A tyrosine on a loop of the regulatory protein RecX from Mahella marked the site studied here. It lay beside a largely nonpolar helical surface, with an arginine-bearing helix farther along. The starting design was a 66-residue minibinder that laid its first helix across these features.

Target sequence: MHKRSQPPSAEALLLKFLSYRQRSRHEIEQYLRNKGCADEDISDLINKYQDMGYINDSAFADMWIRERMRFNPKGYAAICAELYAKGVDRDIIDQAWREAQIDERGIARELIERRFDKHDKEAMPKAMAFLIRRGFNRSMAYAIVKNFFVEGTEDDR

Starting binder sequence: STERKLSDLRHELEQLQRRLAILEGLLALEPGNEETAENIEEIKREMERVEKRIRQARREVARARR

The predicted pose of the binder on its target:
């Protein structure tokens, strides 16, 4: 005989969702709405747990940046796009990025050094495309690639 | 550096403490939820591991200051 459980309350759904990781406010709204919760119940729950400090987009952005830099480093544009897709306000994204003090040029340089041979000049367009895809702006990407492929080999002469 | 390692570990512990409080709240709402109870025990084990690493890092900081 299958044990029939009571459907979880909106609050139980929220707490389970929060128990896995920090969530943005937008993620929570979307999740509870998809579970069929009424808008006023969602608003009430968000206010409650926001007051308790469990819903906080600044803390979410900080966590997201920390995790990316540890496990899958990316440039500002990619991180900003990810956080924006999670519904985080641009001001909050930019503040969290500043506070993280990311050495963006150093990350880009290291990524190129691991993946490309500086003597293979034909790979320069691929290296540029790679850095753009990883979220580095075009000016920065060009400076890194030029330094790695052109100026680095000039020093070897 | 050891100071940076200690800071990262303390942040990790704070996140685990947050998750534990949330899971305890969930268990209060749904008593007998075995999945939640198991998750609580897993979090407690992870917190012990992080606390041990914090103690070790603190000894390293203390030794470096001598």
């Amino acid at each position: 005989m299958h044990k029939r459980s009571q459907p979880p309350s909106a609050e139980a759904l929220l707490l389970k969702f929060l128990s896995y990781r920090q969530r943005s406010r937008h993620e929570i709204e979307q999740y509870l709405r998809n579970k069929g919760c009424a808008d006023e119940d969602i608003s009430d729950l968000i206010n409650k747990y926001q007051d308790m400090g469990y819903i906080n987009d600044s803390a979410f952005a900080d966590m997201w940046i920390r995790e990316r830099m540890r496990f899958n480093p990316k440039g500002y544009a990619a991180i900003c796009a990810e956080l924006y897709a999670k519904g985080v306000d641009r001001d909050i994204i930019d503040q969290a990025w500043r506070e993280a003090q990311i050495d963006e040029r150093g990350i880009a340089r290291e990524l190129i050094e691991r993946r490309f041979d500086k003597h293979d000049k034909e790979a320069m367009p691929k290296a540029m495309a790679f850095l753009i895809r990883r979220g580095f702006n075009r000016s920065m990407a060009y400076a890194i690639v030029k330094n790695f492929f052109v100026e680095g080999t000039e020093d070897d002469r | 550096s050891t100071e940076r390692k200690l800071s990262d570990l303390r942040h990790e512990l704070e996140q685990l403490q947050r998750r534990l409080a949330i899971l305890e709240g969930l268990l209060a709402l749904e008593p007998g939820n075995e999945e939640t109870a198991e998750n609580i025990e897993e979090i407690k084990r992870e917190m012990e591991r992080v606390e041990k690493r914090i103690r070790q890092a603190r000894r390293e900081v203390a030794r470096a200051r001598r």

All complexes were modeled by computer, and the binding outcomes drawn from them are predictions, not measurements. Each variant was compared with its parent, the best design up to that point. Every change refers to the binder and lay in its first helix unless stated otherwise.

G25M replaced a glycine that only grazed target Leu15. Predicted binding was improved, and the change was carried forward. The methionine rested against target Leu15, Tyr49 and Tyr54. It may have helped by covering this nonpolar patch, or by steadying the binder helix, since glycine is a poor helix former.

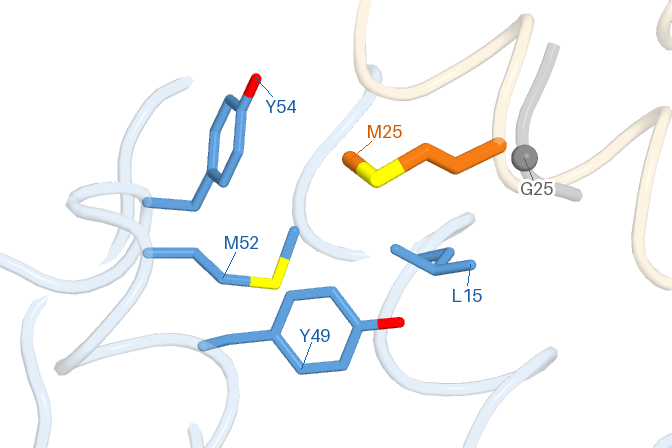
G25M beside target Leu15, Tyr49, Met52 and Tyr54, with the old side chain in gray, the new one in orange and target residues in blue. Each close-up shows one of several predicted models, with close polar atoms joined by dashes; the text counts only contacts that most of the models share.

L29W enlarged a leucine that lay against target Glu11, Ala12 and Leu15. The variant was a poorer predicted binder and was dropped. The tryptophan hydrogen-bonded to Glu11 and stayed on Leu15 but left Ala12, while binder Arg19 gained contact with target Tyr20. The rigid indole perhaps fitted this end of the site less well than leucine.

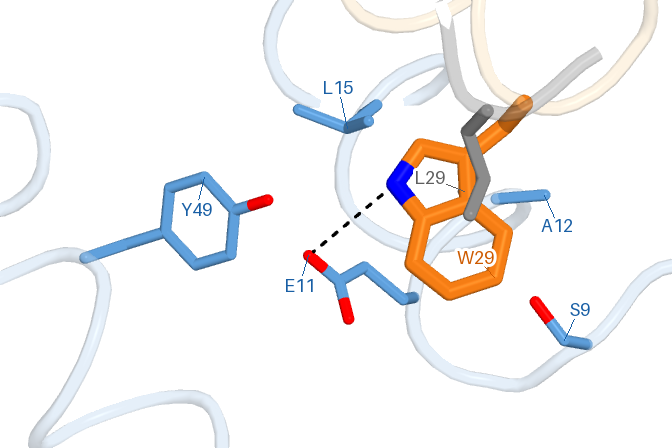
L29W with target Glu11, Ala12 and Leu15.

R18P+M25Y altered two residues near target Tyr54. Binder Arg18 had touched Gln22 and Tyr54 and hydrogen-bonded to the backbone of Leu18 and Tyr54, while Met25 had contacted Leu15, Tyr49 and Tyr54. The pair was inferior by the score and was not kept. Pro18 retained only the side-on contact with Tyr54, and Tyr25 lost that residue. Proline within a helix is a likely liability, although neither change was tested alone.

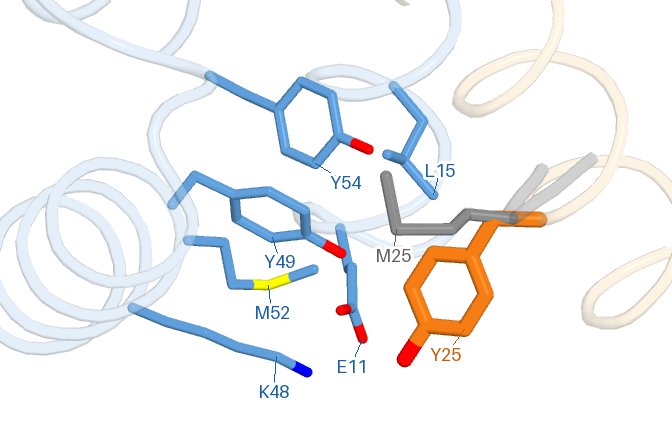
M25Y with target Leu15, Tyr49, Met52 and Tyr54.

I22Q put an amide in place of an isoleucine seated among target Leu15, Leu18, Ser19 and Tyr54. Predicted binding was reduced, so the isoleucine stayed. The glutamine no longer reached Leu15, and binder Arg18 lost its hold on Tyr54, bonding to the backbone of Gly53 instead. A long polar side chain may be costly to bury here, and it may also have disturbed the neighboring contacts.

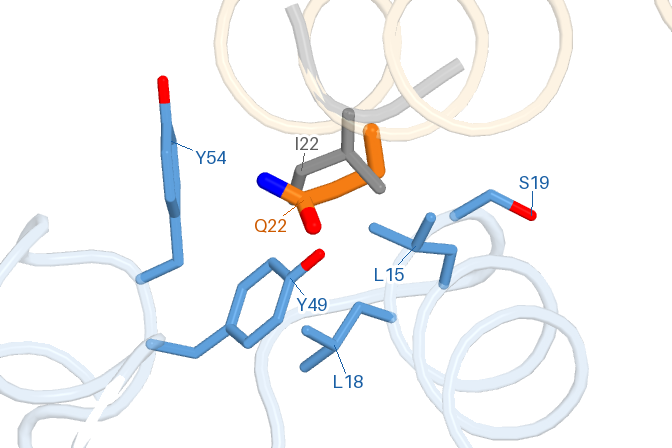
I22Q with target Leu15, Leu18, Ser19 and Tyr54.

E12D+R18F shortened a glutamate that formed a salt bridge with target Arg70 and replaced the arginine lying against Gln22 and Tyr54. This variant was superior by the score and became the parent. Asp12 kept the salt bridge, and Phe18 gave up the backbone hydrogen bonds for ring contacts with target Leu18, Gln22 and Tyr54. Binder Asp8 also paired with Arg70, and His11 gained contact with Met63 and a hydrogen bond to Glu67. Nonpolar burial of the ring or better seating near Arg70 could explain the gain, and the two changes could not be separated.

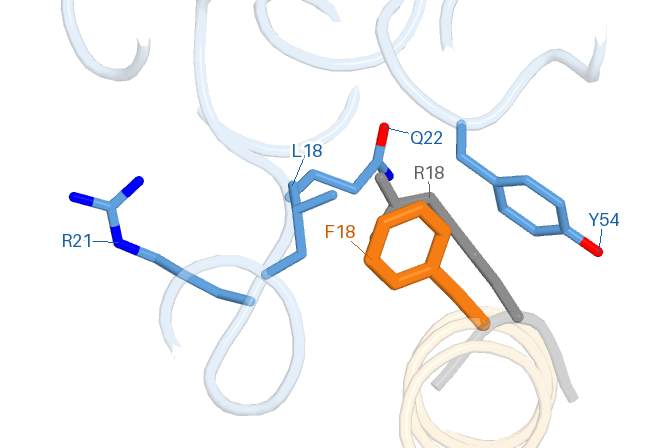
R18F with target Leu18, Arg21, Gln22 and Tyr54.

D8W replaced the aspartate that now lay against target Arg70 in a salt bridge. Predicted binding was unchanged, and the parent was retained. The tryptophan still touched Arg70, but without the charge pairing. That bridge was apparently dispensable, perhaps because binder Asp12 offered the arginine another partner.

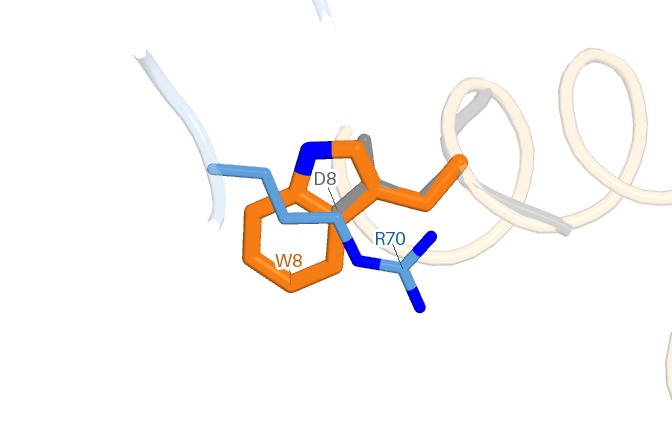
D8W with target Arg70.

A21R lengthened an alanine whose only partner was target Tyr54. The variant was comparable to the parent by the score and was set aside. The arginine touched the same tyrosine and found nothing new, which suggested that its extra length extended into solvent.

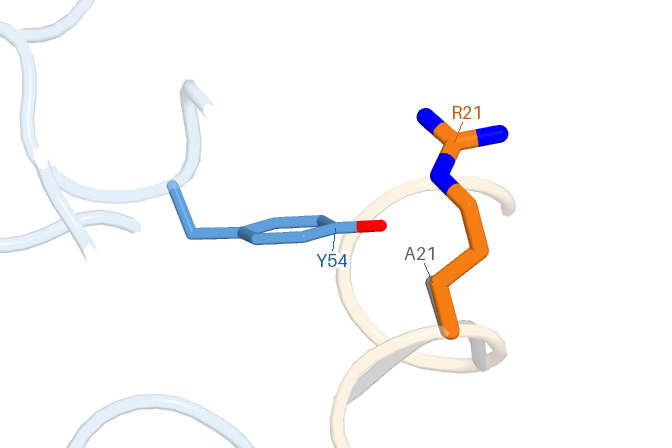
A21R with target Tyr54.

I22A+M25A trimmed two central side chains. Ile22 had contacted target Leu15, Leu18, Ser19 and Tyr54, and Met25 had covered Leu15, Tyr49, Met52 and Tyr54. Predicted binding was essentially the same, and the changes were not kept. Ala22 held Leu18 and Ser19, and Ala25 held only Leu15, while binder Phe18 and Arg19 picked up target Arg21 and Ser19, respectively. The contacts did not readily explain this tolerance. It hinted that the earlier gain from G25M owed something to removing glycine, and not just to adding bulk.

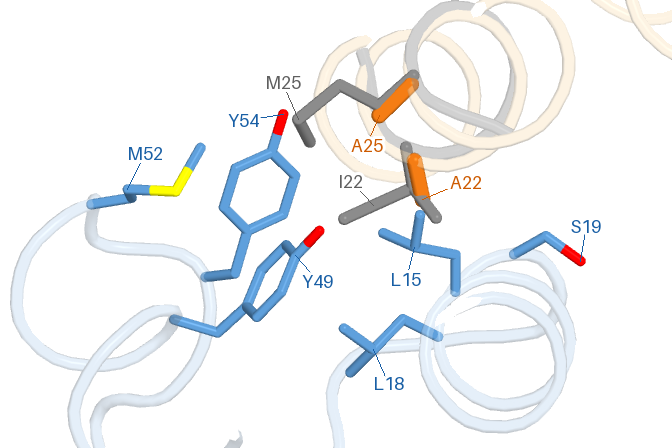
I22A and M25A with target Leu15, Leu18, Ser19, Tyr49, Met52 and Tyr54.

D8E+E35A altered two salt-bridging residues, Asp8 opposite target Arg70 and Glu35, in the binder's second helix, opposite Lys16. The result was neither a better nor a poorer predicted binder, and the parent stood. Glu8 preserved the bridge to Arg70, whereas Ala35 had no lasting contact with the target. The Lys16 pairing probably added little, as is common for salt bridges exposed to water.

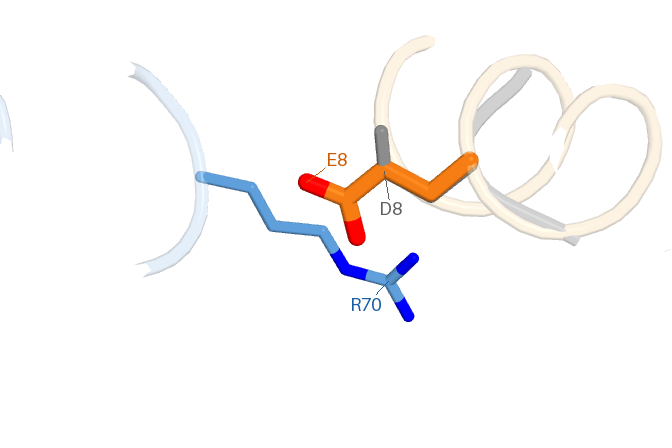
D8E with target Arg70.

F18Y+L26M added a hydroxyl to the ring lying against target Leu18, Gln22 and Tyr54, and exchanged the leucine that touched Ala12, Leu15 and Lys16. By the score the variant was level with the parent, and it was not adopted. Tyr18 hydrogen-bonded to the backbone of Tyr54 and stayed on Gln22 but left Leu18, while Met26 lost Ala12. The new bond may have offset the lost nonpolar contacts, or each difference may simply have been minor.

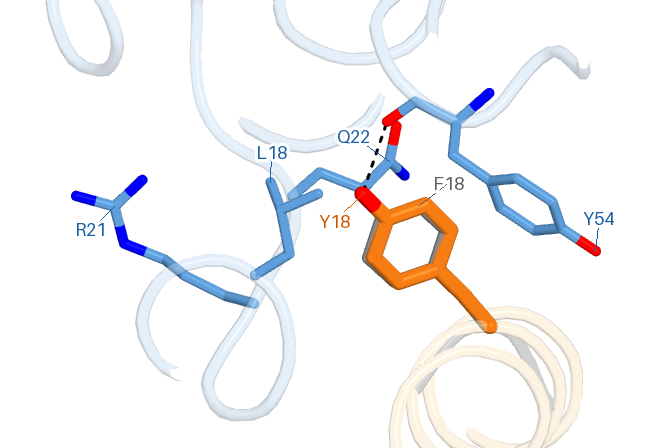
F18Y with target Leu18, Arg21, Gln22 and Tyr54.

D8N+A21L neutralized the aspartate paired with target Arg70 and enlarged the alanine beside Tyr54. No clear shift in predicted binding followed, and neither change was kept. Asn8 remained against Arg70 without a salt bridge, and Leu21 still reached only Tyr54. Both positions behaved like rim sites, where the identity of the side chain matters little.

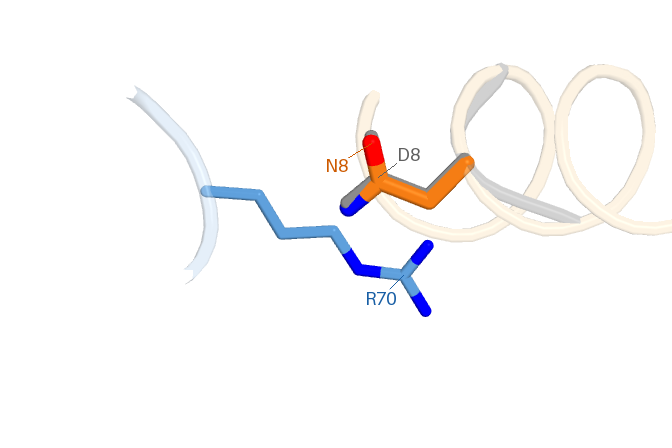
D8N with target Arg70.

D8Y placed a phenol ring where the aspartate had bridged to target Arg70. Predicted binding was again unchanged, leaving the parent in place. The tyrosine leaned on Arg70, as every replacement at this position had done. Acidic, neutral and aromatic residues thus seemed about equally acceptable beside the arginine.

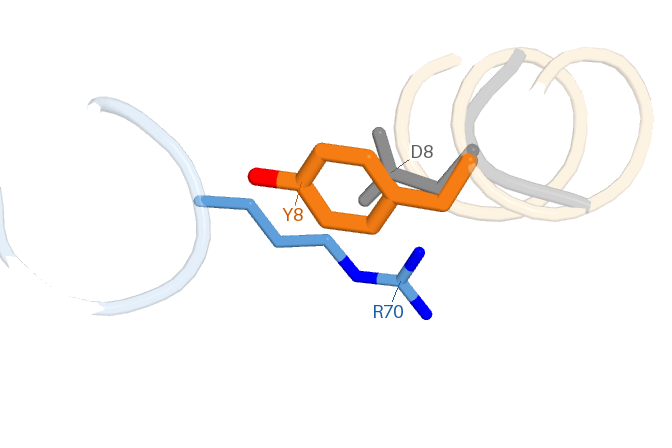
D8Y with target Arg70.

I22M+M25L exchanged the two nonpolar residues that together covered target Leu15, Leu18, Ser19, Tyr49, Met52 and Tyr54. The variant was an equivalent predicted binder and was not carried forward. Met22 lost Leu15 and Leu25 lost Tyr49, while binder Phe18 gained Arg21 and Arg19 gained Ser19. This surface appeared to accept aliphatic side chains of several shapes.

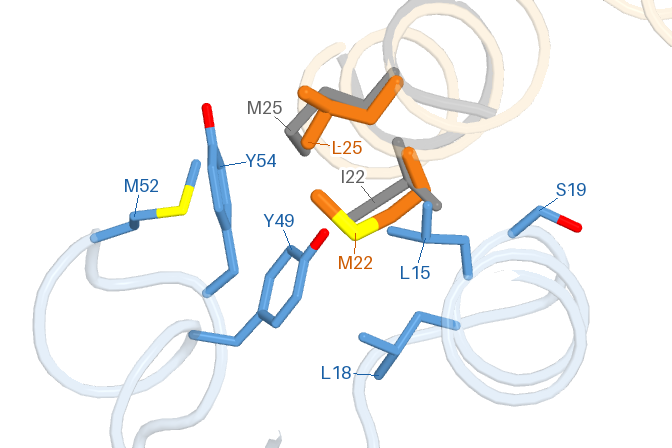
I22M and M25L with target Leu15, Leu18, Ser19, Tyr49, Met52 and Tyr54.

E30S shortened a glutamate in the loop after the first binder helix, where it had only brushed target Pro8 and Ala12. The score did not distinguish the variant from the parent, which was kept. The serine made no persistent target contact, although binder Leu29 settled against Leu15. This loop position probably lay outside the working interface.

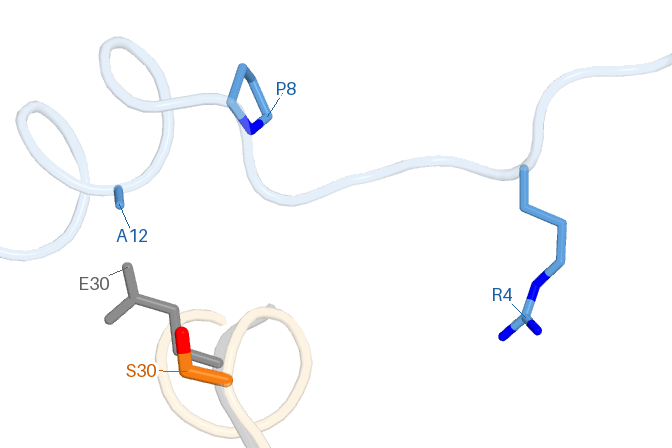
E30S with target Arg4, Pro8 and Ala12.

H11D replaced a histidine that touched target Met63 and Arg66 and hydrogen-bonded to Arg66 and Glu67. Predicted binding stayed about the same, and the histidine was retained. The aspartate formed a salt bridge with Arg66 but lost Met63 and Glu67, and the backbone of binder Asp8 gained a hydrogen bond to Arg70. One set of polar interactions seemed to have been traded for another of similar value.

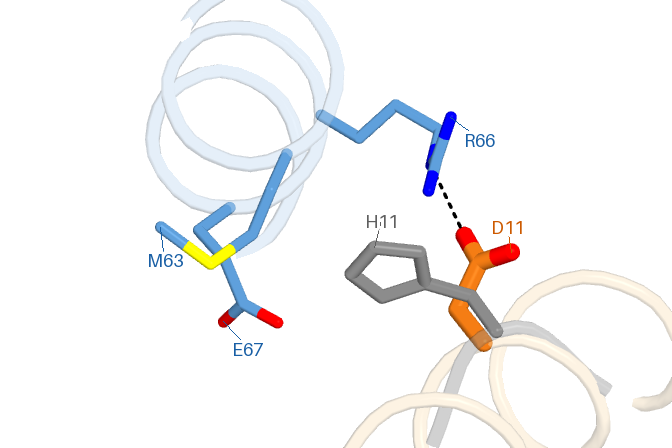
H11D with target Met63, Arg66 and Glu67.

Q15I+M25L replaced a glutamine that hydrogen-bonded to target Gln22 and touched Met63, along with the methionine over Leu15, Tyr49, Met52 and Tyr54. The pair proved neither superior nor inferior by the score and was not kept. Ile15 lost both partners and only skimmed Glu67, and Leu25 again missed Tyr49. Binder Glu14 gained a salt bridge with Arg66, while Asp12 came near the like-charged Glu67. These gains and losses may have roughly canceled.

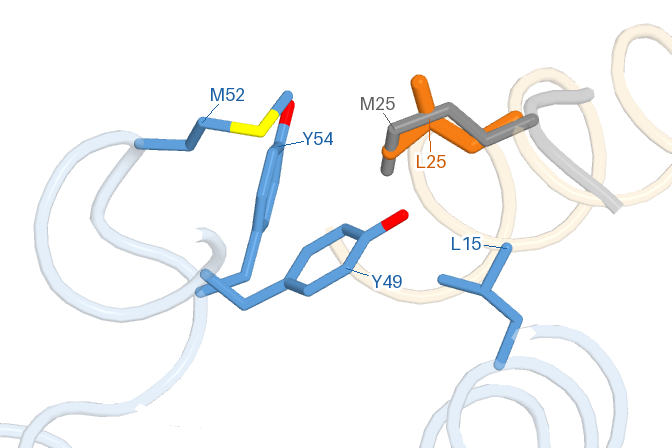
M25L with target Leu15, Tyr49, Met52 and Tyr54.

I22T+E35Q introduced a hydroxyl at the position contacting target Leu15, Leu18, Ser19 and Tyr54, and removed the second-helix charge paired with Lys16. Predicted binding was effectively unchanged, so the parent remained. Thr22 kept Leu18 and Tyr54, binder Arg19 gained contact with Ser19, and Gln35 had no stable partner. Threonine is short and branched, with a methyl group, which may be why it was tolerated where glutamine was not. Loss of the Leu15 contact could not alone explain the glutamine result, because every replacement of Ile22 shared it.

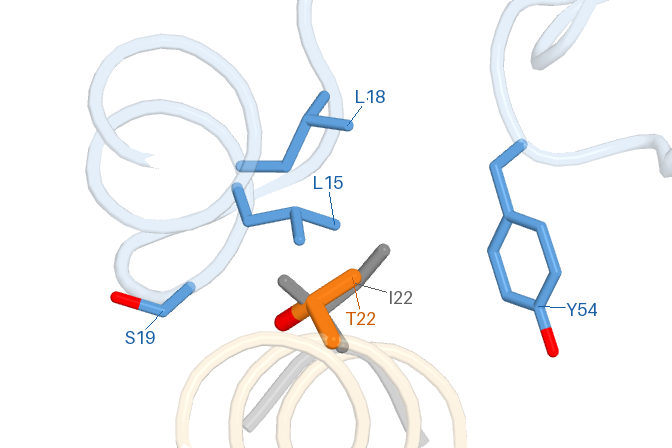
I22T with target Leu15, Leu18, Ser19 and Tyr54.

The best design overall carried E12D+R18F+G25M. It was a far better predicted binder than the starting design, and its interface was modeled with confidence.

Final binder sequence: STERKLSDLRHDLEQLQFRLAILEMLLALEPGNEETAENIEEIKREMERVEKRIRQARREVARARR

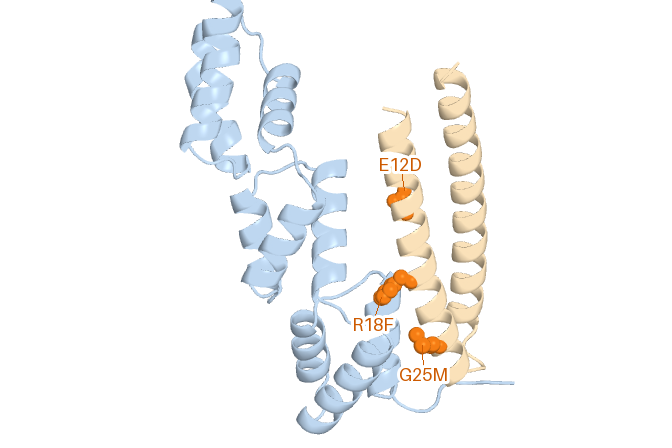
The final complex, with the target in pale blue, the binder in pale orange and the side chains that differ from the start as orange spheres.

The predictions favored a helix with a nonpolar face over target Leu15, Leu18 and Tyr54, supplied by binder positions 18, 22, 25, 26 and 29. Phenylalanine or tyrosine suited position 18, although the gain with phenylalanine came together with E12D. Position 22 accepted isoleucine and, in paired changes, methionine, alanine or threonine. Position 25 preferred methionine to glycine, with leucine and alanine also tolerated in pairs. Leucine or methionine served at position 26, and leucine at 29.

Toward target Arg66 and Arg70, the models were compatible with histidine or aspartate at binder position 11 and an acid at 12, though no uncharged residue was tried at 12. Positions 8, 21, 30 and 35 were permissive, and the salt bridges from 8 and 35 appeared optional. The predictions argued against glycine at 25, glutamine at 22, tryptophan at 29, and the combination of proline at 18 with tyrosine at 25.